The starting design is a 64-residue minibinder with three helices, and it lays the first and third against a largely helical patch on its target, a DUF1801 domain-containing protein from Ideonella.

Target sequence: MRHAGRNKALVASWIDFLSPPLRELAESVRRQVRQAGPELAESIQWGKLVFSVDSLPVLALVPARGHLNLQMLQGAHWPAAVLAERPALGGARQWRLDPAAAVDPVLLEMVVSAALVQARERLDRSPPRRDEP

Starting binder: DSVFEFLYELFNYLAEADESGESDESVIAVILSAKEKLSGEGISSRMAKAFDRMLERFKRYLDE

The predicted pose of the binder on its target:
């Protein structure tokens, strides 16, 4: 209980410290990510808002000066449809999100879905557990 | 910008403090100390309010 409450306080505070345009962008991205992947949990790690499934970090929202970056974790690849629209992402692990530009919700949903598929494949092979058999 | 980096380090500390079992009082004291340090360097009222909201949130969860 106390651990979960501290985590929620930390996430909410992390967003509050963003400048107003980045705060709006972060909240929009959070809503879309949670809608696309309701099983994802939020936490703060390394100054990032991290989205995890079963304690496996899969996406992160990374603040920078004047923009946010959406980062694929665990070596996950961008889906082909996203690369077709944004070829500059090829070879990159981060998608630059500017507050002045609308984030395409279809592309964002595809990114979340791809991250979840790749995470589930990894979890099915080697579930993260404290206790070894 | 130096404020940006300072906040990054603060949030990293707070996330790690939860894992390391730091007392809630220690965490509150660190947040207060961070606010005082940045206030001495001249923070905006928006930033000061964000610190106050953070303290309120942490105290609210501790008060159960």
């Amino acid at each position: 209980m106390r651990h979960a409450g501290r985590n929620k306080a930390l996430v909410a505070s992390w967003i509050d410290f963003l400048s107003p345009p980045l705060r709006e962008l972060a909240e929009s991205v959070r809503r879309q990510v949670r809608q696309a992947g309701p099983e994802l949990a939020e936490s703060i790690q390394w100054g990032k808002l991290v989205f995890s499934v079963d304690s496996l970090p899969v996406l992160a929202l990374v603040p920078a000066r004047g923009h946010l970056n959406l980062q694929m974790l665990q070596g996950a690849h961008w889906p082909a449809a996203v690369l077709a629209e944004r070829p500059a992402l090829g070879g990159a692990r981060q998608w630059r999100l500017d507050p002045a530009a609308a984030v395409d919700p279809v592309l964002l949903e595809m990114v979340v879905s791809a991250a979840l598929v790749q995470a589930r494949e990894r979890l099915d092979r080697s579930p993260p557990r404290r206790d070894e058999p | 910008d130096s404020v940006f980096e300072f906040l990054y380090e603060l949030f990293n500390y707070l996330a790690e403090a939860d894992e390391s079992g730091e007392s809630d009082e220690s965490v509150i004291a660190v947040i207060l100390s961070a606010k005082e340090k940045l206030s001495g360097e001249g923070i905006s009222s928006r930033m000061a309010k964000a610190f106050d909201r953070m303290l309120e949130r942490f105290k609210r969860y501790l008060d159960e």

The binder's Leu7, Phe11, Met47, Phe51 and Met54 gather around target Phe17. Nearby, binder Arg53 and Arg57 form salt bridges with target Asp16, while binder Asp24 pairs with target Arg6. All structures and effects on binding here are computed, and none has been tested at the bench. Each trial alters the working design, meaning the best binder so far.

The first trial changes glutamate 22 to phenylalanine, and the model suggests that this leaves affinity where it was. Glu22, in a binder loop, only grazes target Arg6, whereas Phe22 makes a backbone hydrogen bond to it. That bond needs no aromatic ring, and the change is not kept.

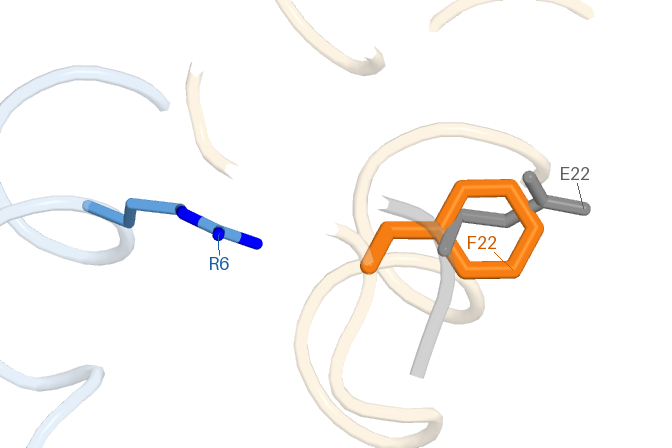
Glutamate 22 to phenylalanine beside target Arg6, with the old side chain in gray, the new one in orange and the target in blue. Here and below, any dashes link polar atoms that lie close in one sampled model; some don't hold up in repeat predictions, and the text doesn't count them.

With aspartate 1 to tyrosine and phenylalanine 58 to methionine, binding is expected to decrease. Position 1 has no lasting target contact in either form. On helix 3, Phe58 covers target Arg6, Ala9 and Leu10, but Met58 reaches only Arg6 in this model. The lost packing may matter, though the changes cannot be separated, and both are dropped.

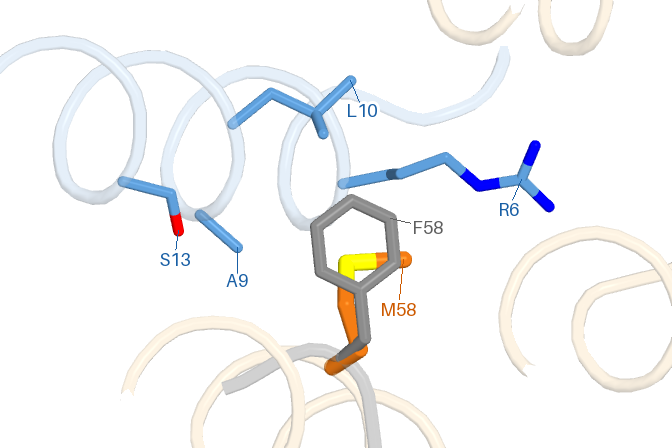
Phenylalanine 58 to methionine near target Arg6, Ala9, Leu10 and Ser13.

Predicted affinity after arginine 53 to methionine and arginine 57 to aspartate stands below that of the working design. Both salt bridges from helix 3 to target Asp16 disappear. Met53 still rests against Asp16, but Asp57 puts a negative charge beside it and loses touch with target Ala12. Repulsion in place of attraction is a likely cause, and the arginines stay.

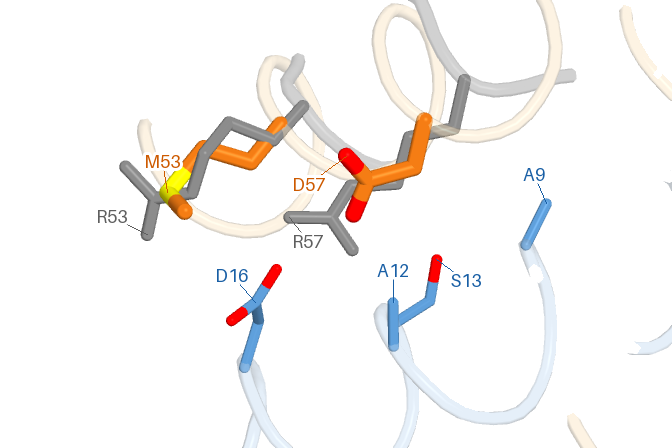
Arginine 53 to methionine and arginine 57 to aspartate near target Ala9, Ala12, Ser13 and Asp16.

The model suggests that phenylalanine 51 to lysine leaves affinity far lower than before. Phe51 sits on helix 3 against target Phe17, and with lysine there the binder has no reliable placement. A charge in this hydrophobic cluster probably disrupts the interface, the binder's own core, or both. Phe51 is retained.

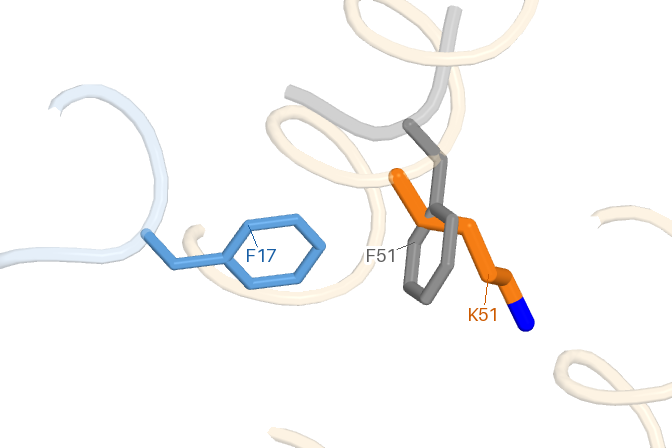
Phenylalanine 51 to lysine beside target Phe17.

With aspartate 1 to glutamate and phenylalanine 51 to tyrosine, binding is again expected to fall sharply, and no dependable pose emerges. Since Asp1 has no stable contact to lose, suspicion falls on the tyrosine, whose hydroxyl may not fit the snug, nonpolar space by target Phe17. Neither change is kept.

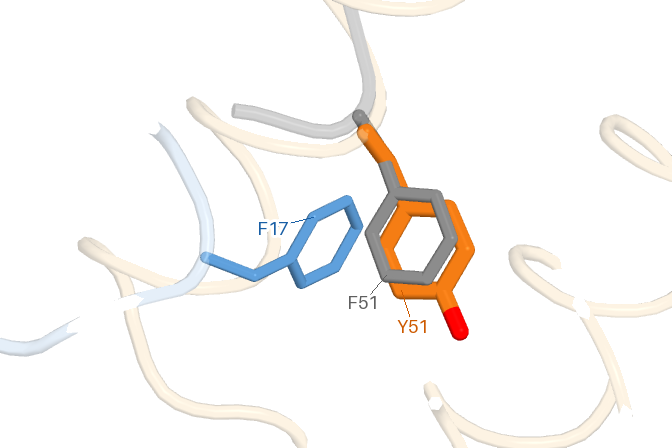
Phenylalanine 51 to tyrosine beside target Phe17.

Predicted affinity after asparagine 12 to alanine stands above that of the working design. Asn12, on helix 1, hydrogen bonds to the backbone of target Trp46 and Gly47. Alanine gives that up but still lies against Trp46. Meanwhile binder Tyr8 picks up a bond to the Trp46 backbone, binder Ala15 meets target Ile44, and binder Arg57 bonds to target Ser13. A nonpolar, helix-friendly residue may let the binder settle more comfortably. Ala12 is carried forward.

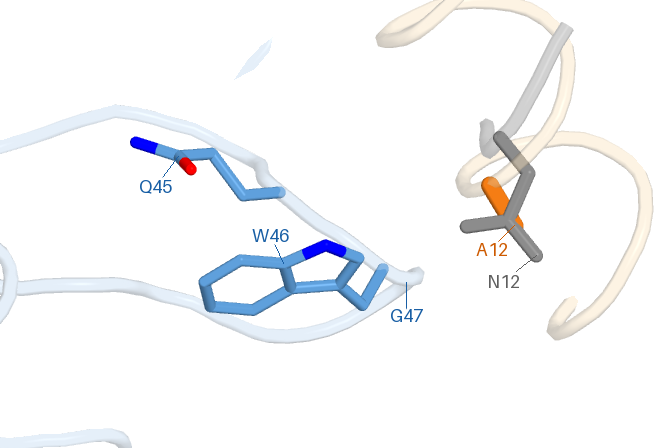
Asparagine 12 to alanine near target Gln45, Trp46 and Gly47.

The model suggests that phenylalanine 4 to tyrosine lowers affinity. Near the start of helix 1, Phe4 rests on target Pro63, Ala64 and Arg65. Tyr4 holds none of these contacts, and binder Tyr8 slips off Pro63 too. The hydroxyl seems to keep the ring from seating on this loop, so Phe4 stays.

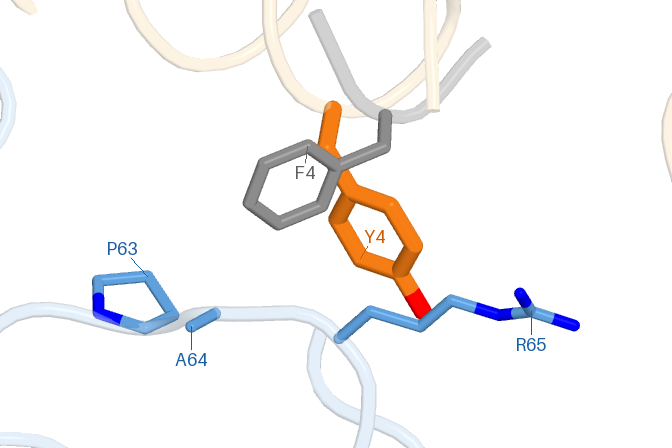
Phenylalanine 4 to tyrosine near target Pro63, Ala64 and Arg65.

With aspartate 18 to asparagine and alanine 50 to serine, binding is expected to increase. On helix 1, Asn18 gives up the aspartate's salt bridge to target Arg6, but stays against that residue and also reaches target Leu10. On helix 3, Ser50 keeps target Phe17 and loses Asp16, which binder Arg57 now leans on. A neutral amide may suit Leu10 better, but the contacts do not clearly explain the gain or assign it. Both changes join the working design.

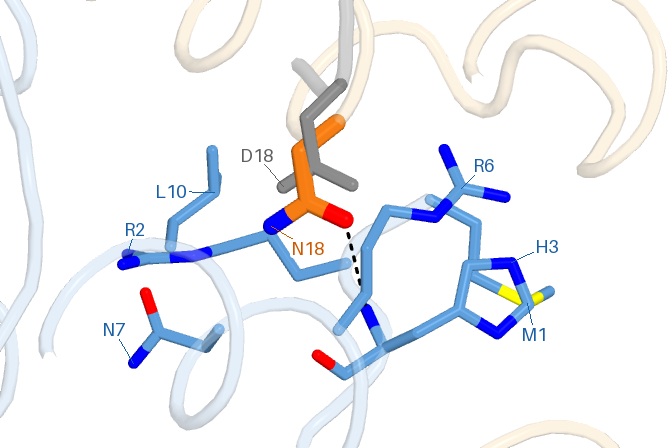
Aspartate 18 to asparagine near target residues including Arg6, Asn7 and Leu10.

Predicted affinity after leucine 7 to phenylalanine and phenylalanine 11 to asparagine stands far below that of the working design. On helix 1, Leu7 touches target Phe17, and Phe11 spans target Leu10, Ser13, Trp14 and Phe17. The variant has no trustworthy pose. Replacing that central ring with a small polar group is the likelier problem, although crowding at position 7 could contribute. Both are discarded.

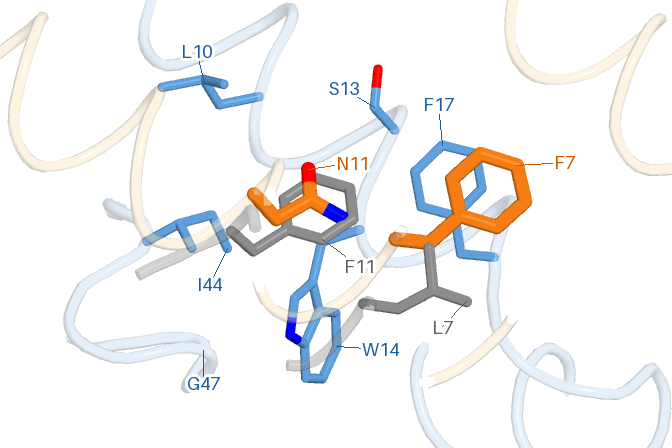
Leucine 7 to phenylalanine and phenylalanine 11 to asparagine near target Leu10, Ser13, Trp14 and Phe17.

The model suggests that leucine 7 to isoleucine raises affinity. Both side chains sit against target Phe17, so the contacts alone do not explain it. Isoleucine is the same size but branches closer to the backbone, which may fit the ring better. Ile7 is kept.

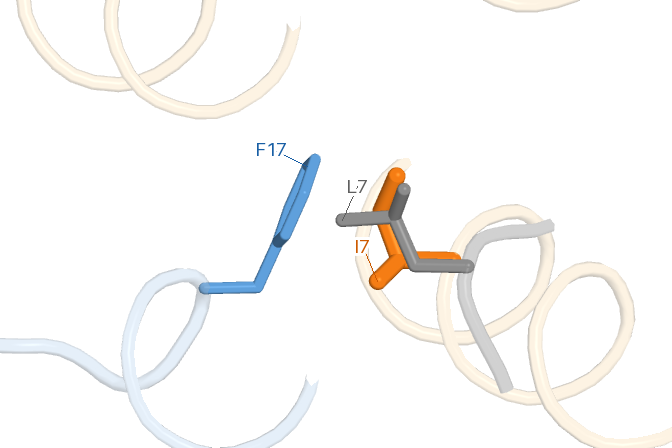
Leucine 7 to isoleucine beside target Phe17.

With alanine 15 to glycine and phenylalanine 58 to methionine, binding is expected to increase. Gly15 only brushes target Ile44, where alanine made firm contact, and binder Phe11 shifts from target Leu10 to Ile44. Met58 this time covers target Arg6, Ala9 and Leu10, and binder Tyr61 gains contacts with target Arg2 and Arg6. Methionine was part of a losing pair earlier, so its value may depend on its surroundings, or glycine may supply the gain. Both are carried forward.

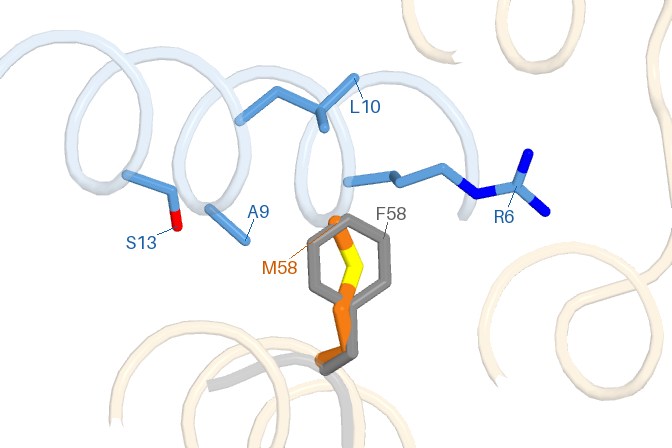
Phenylalanine 58 to methionine near target Arg6, Ala9, Leu10 and Ser13.

Predicted affinity after glutamate 5 to glutamine stands about level with that of the working design. Helix 1 loses its salt bridge to target Arg65, while binder Glu19 forms one with target Arg2. The original pair may be worth little, or the new one may compensate. Glu5 stays.

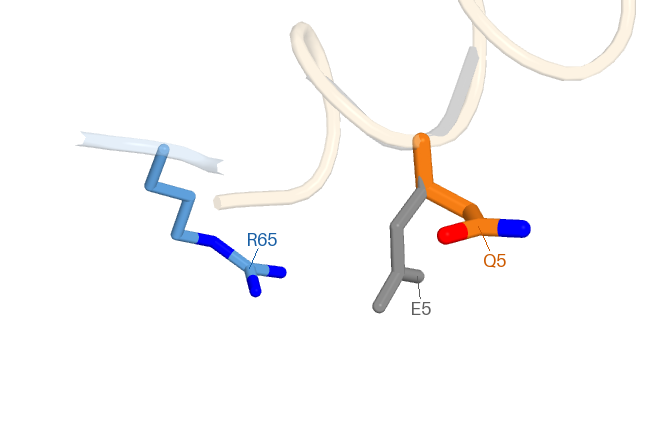
Glutamate 5 to glutamine beside target Arg65.

The model suggests that leucine 14 to phenylalanine with phenylalanine 51 to tyrosine leaves affinity far lower. The new rings still meet target Leu10 and Phe17, respectively, but binder Ala12 leaves target Trp46, and binder Asn18 no longer lies against target Leu10. Extra bulk may be displacing helix 1. Tyr51 is suspect again, though Phe14 may share the blame, and neither is kept.

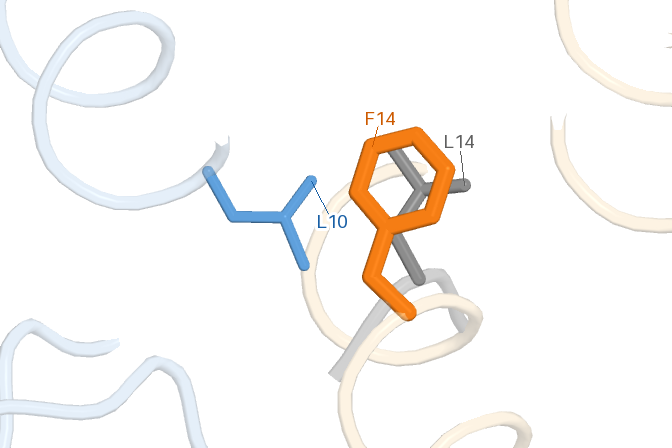
Leucine 14 to phenylalanine beside target Leu10.

With phenylalanine 11 to isoleucine and phenylalanine 51 to tryptophan, binding is expected to drop steeply. Ile11 keeps target Trp14 and Phe17 but loses Ser13 and Ile44. Trp51 still touches Phe17, while binder Tyr8 moves onto Trp14 and Phe17. Shrinking one side chain and enlarging the other appears to rearrange the cluster, so hydrophobicity alone is probably not enough. Both phenylalanines remain.

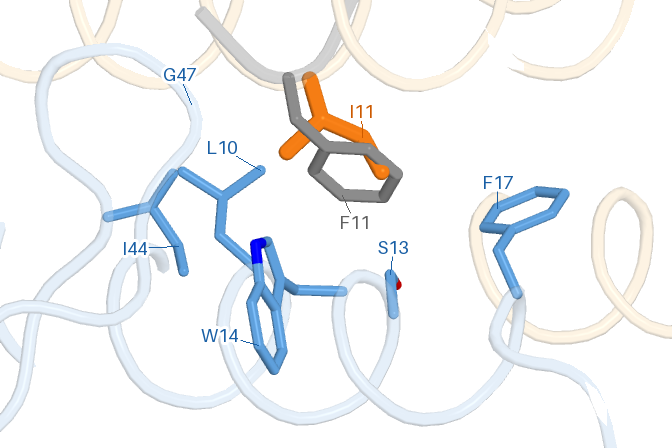
Phenylalanine 11 to isoleucine near target Ser13, Trp14, Phe17 and Ile44.

Predicted affinity after glycine 15 to phenylalanine and arginine 46 to methionine stands far below that of the working design. Phe15 reaches target Ser43 and Ile44, but binder Phe4 and Glu5 lose their hold around target Arg65. On helix 3, Met46 keeps target Pro20 and removes a like-charge approach to target Arg23, but loses the hydrogen bond to the backbone of target Leu18. The new ring may lever helix 1 away, or that bond may matter. Both changes are dropped.

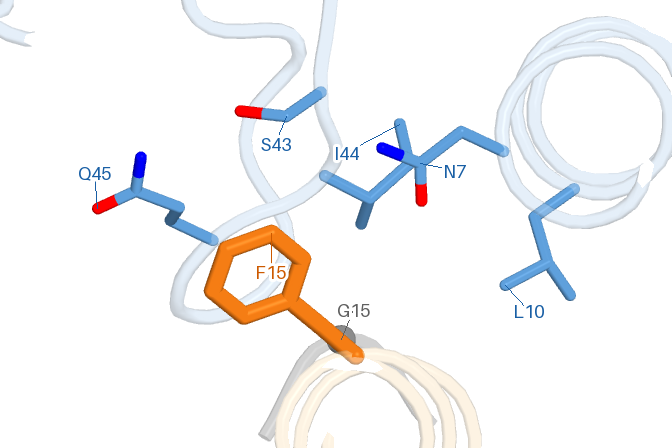
Glycine 15 to phenylalanine near target Leu10, Ser43 and Ile44.

The model suggests that alanine 12 to isoleucine leaves affinity about where it was. Either residue lies against target Trp46, so the site seems to have room for a larger nonpolar group without rewarding it. The binder keeps Ala12.

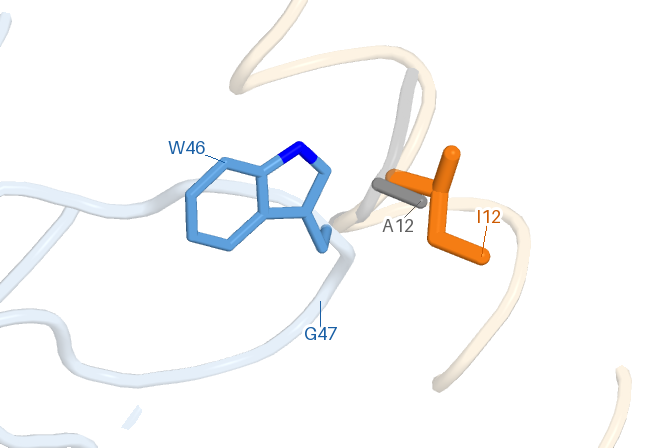
Alanine 12 to isoleucine near target Trp46 and Gly47.

With glutamate 22 to valine and aspartate 24 to alanine, binding is expected to increase. Val22 preserves the backbone hydrogen bond that Glu22 now makes to target Arg6. Ala24, on helix 2, gives up salt bridges to target Arg2 and Arg6. Elsewhere, binder Phe11 regains target Leu10, Ser50 meets target Asp16, and Tyr61 bonds to the backbone of target Gly5. Exposed salt bridges often add little, and releasing these may allow better seating. Both changes are kept, with the credit unresolved.

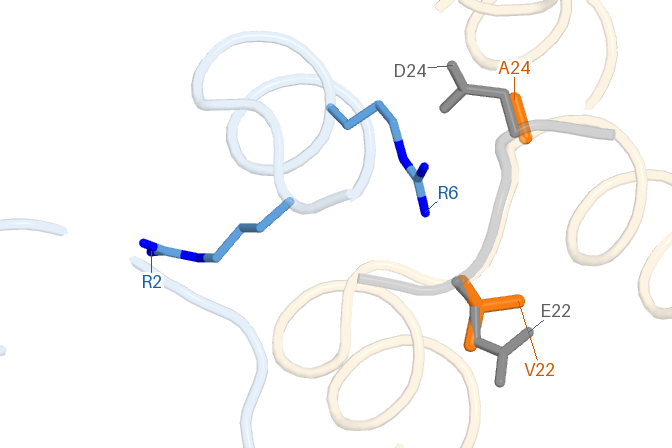
Glutamate 22 to valine and aspartate 24 to alanine near target Arg2 and Arg6.

Predicted affinity after aspartate 1 to glutamate and glutamate 64 to threonine stands about level with that of the working design. Neither new terminal residue holds on to the target, and a hydrogen bond gained between binder Ser2 and target Arg65 brings no clear benefit. This apparent tolerance of Glu1 strengthens the case against Tyr51 in their earlier pairing. Neither change is adopted.

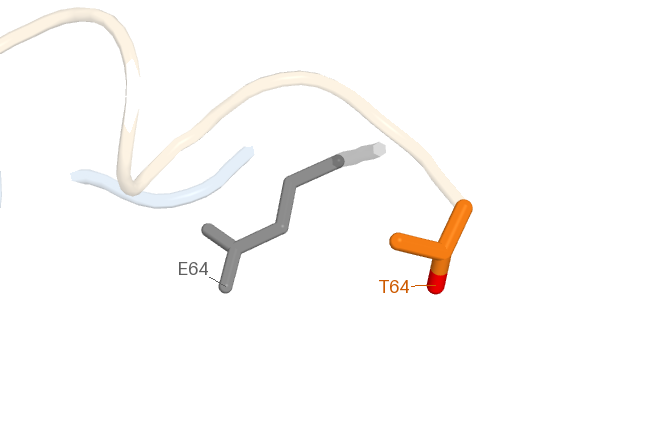
Glutamate 64 to threonine, with the old binder laid onto the new pose and no target residue close enough to draw.

The model suggests that arginine 53 to asparagine leaves affinity essentially unchanged. Asn53 loses the salt bridge and only skims target Asp16. Binder Arg57 still pairs with Asp16 and may be sufficient, which hints that position 57 drove the earlier loss when both arginines were replaced. Arg53 stays.

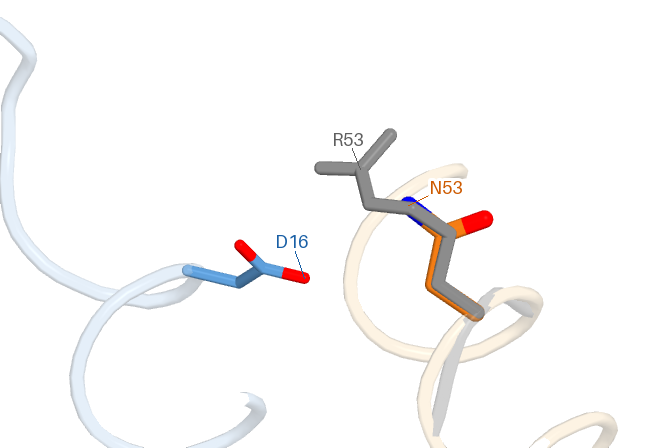
Arginine 53 to asparagine beside target Asp16.

The best design overall is the one that gained Val22 and Ala24, and it also carries Ile7, Ala12, Gly15, Asn18, Ser50 and Met58. Its interface is modeled with confidence, and it is predicted to bind far better than the starting design.

Final binder: DSVFEFIYELFAYLGEANESGVSAESVIAVILSAKEKLSGEGISSRMAKSFDRMLERMKRYLDE

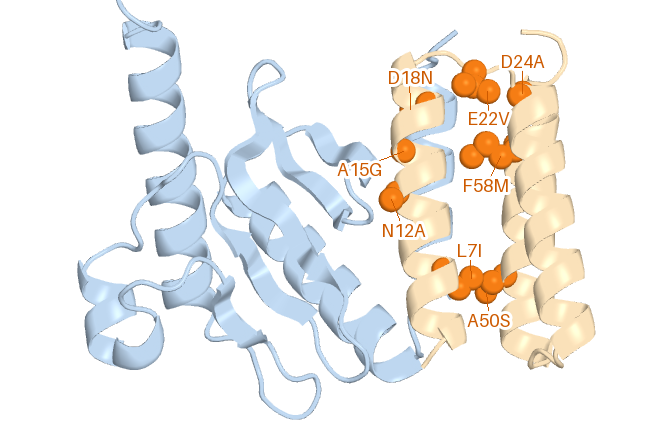
The final complex, with the target in pale blue, the binder in pale orange and side chains that differ from the start as orange spheres.

For this target, the predictions favor a closely fitted hydrophobic cluster around its Phe17. On the binder, that means phenylalanine at 11 and 51 and isoleucine at 7, supported by Met47 and Met54, which were never varied. They also favor Phe4 on the target's Pro63 to Arg65 stretch, a nonpolar residue at 12 against target Trp46, and Arg57 facing target Asp16. Leu14 and Met58 cover target Leu10, and binder Arg46 bonds to the backbone of target Leu18.

Around the rim, the favored design has neutral residues at 18, 22 and 24 despite the target's nearby arginines, and the salt bridges from binder positions 5 and 53 look dispensable individually. The predictions argue most directly against lysine at 51 and tyrosine at 4. With less certainty, because these changes came in pairs, they also advise against larger rings at 51, smaller side chains at 11, added bulk at 7, 14 or 15, and a negative charge beside target Asp16.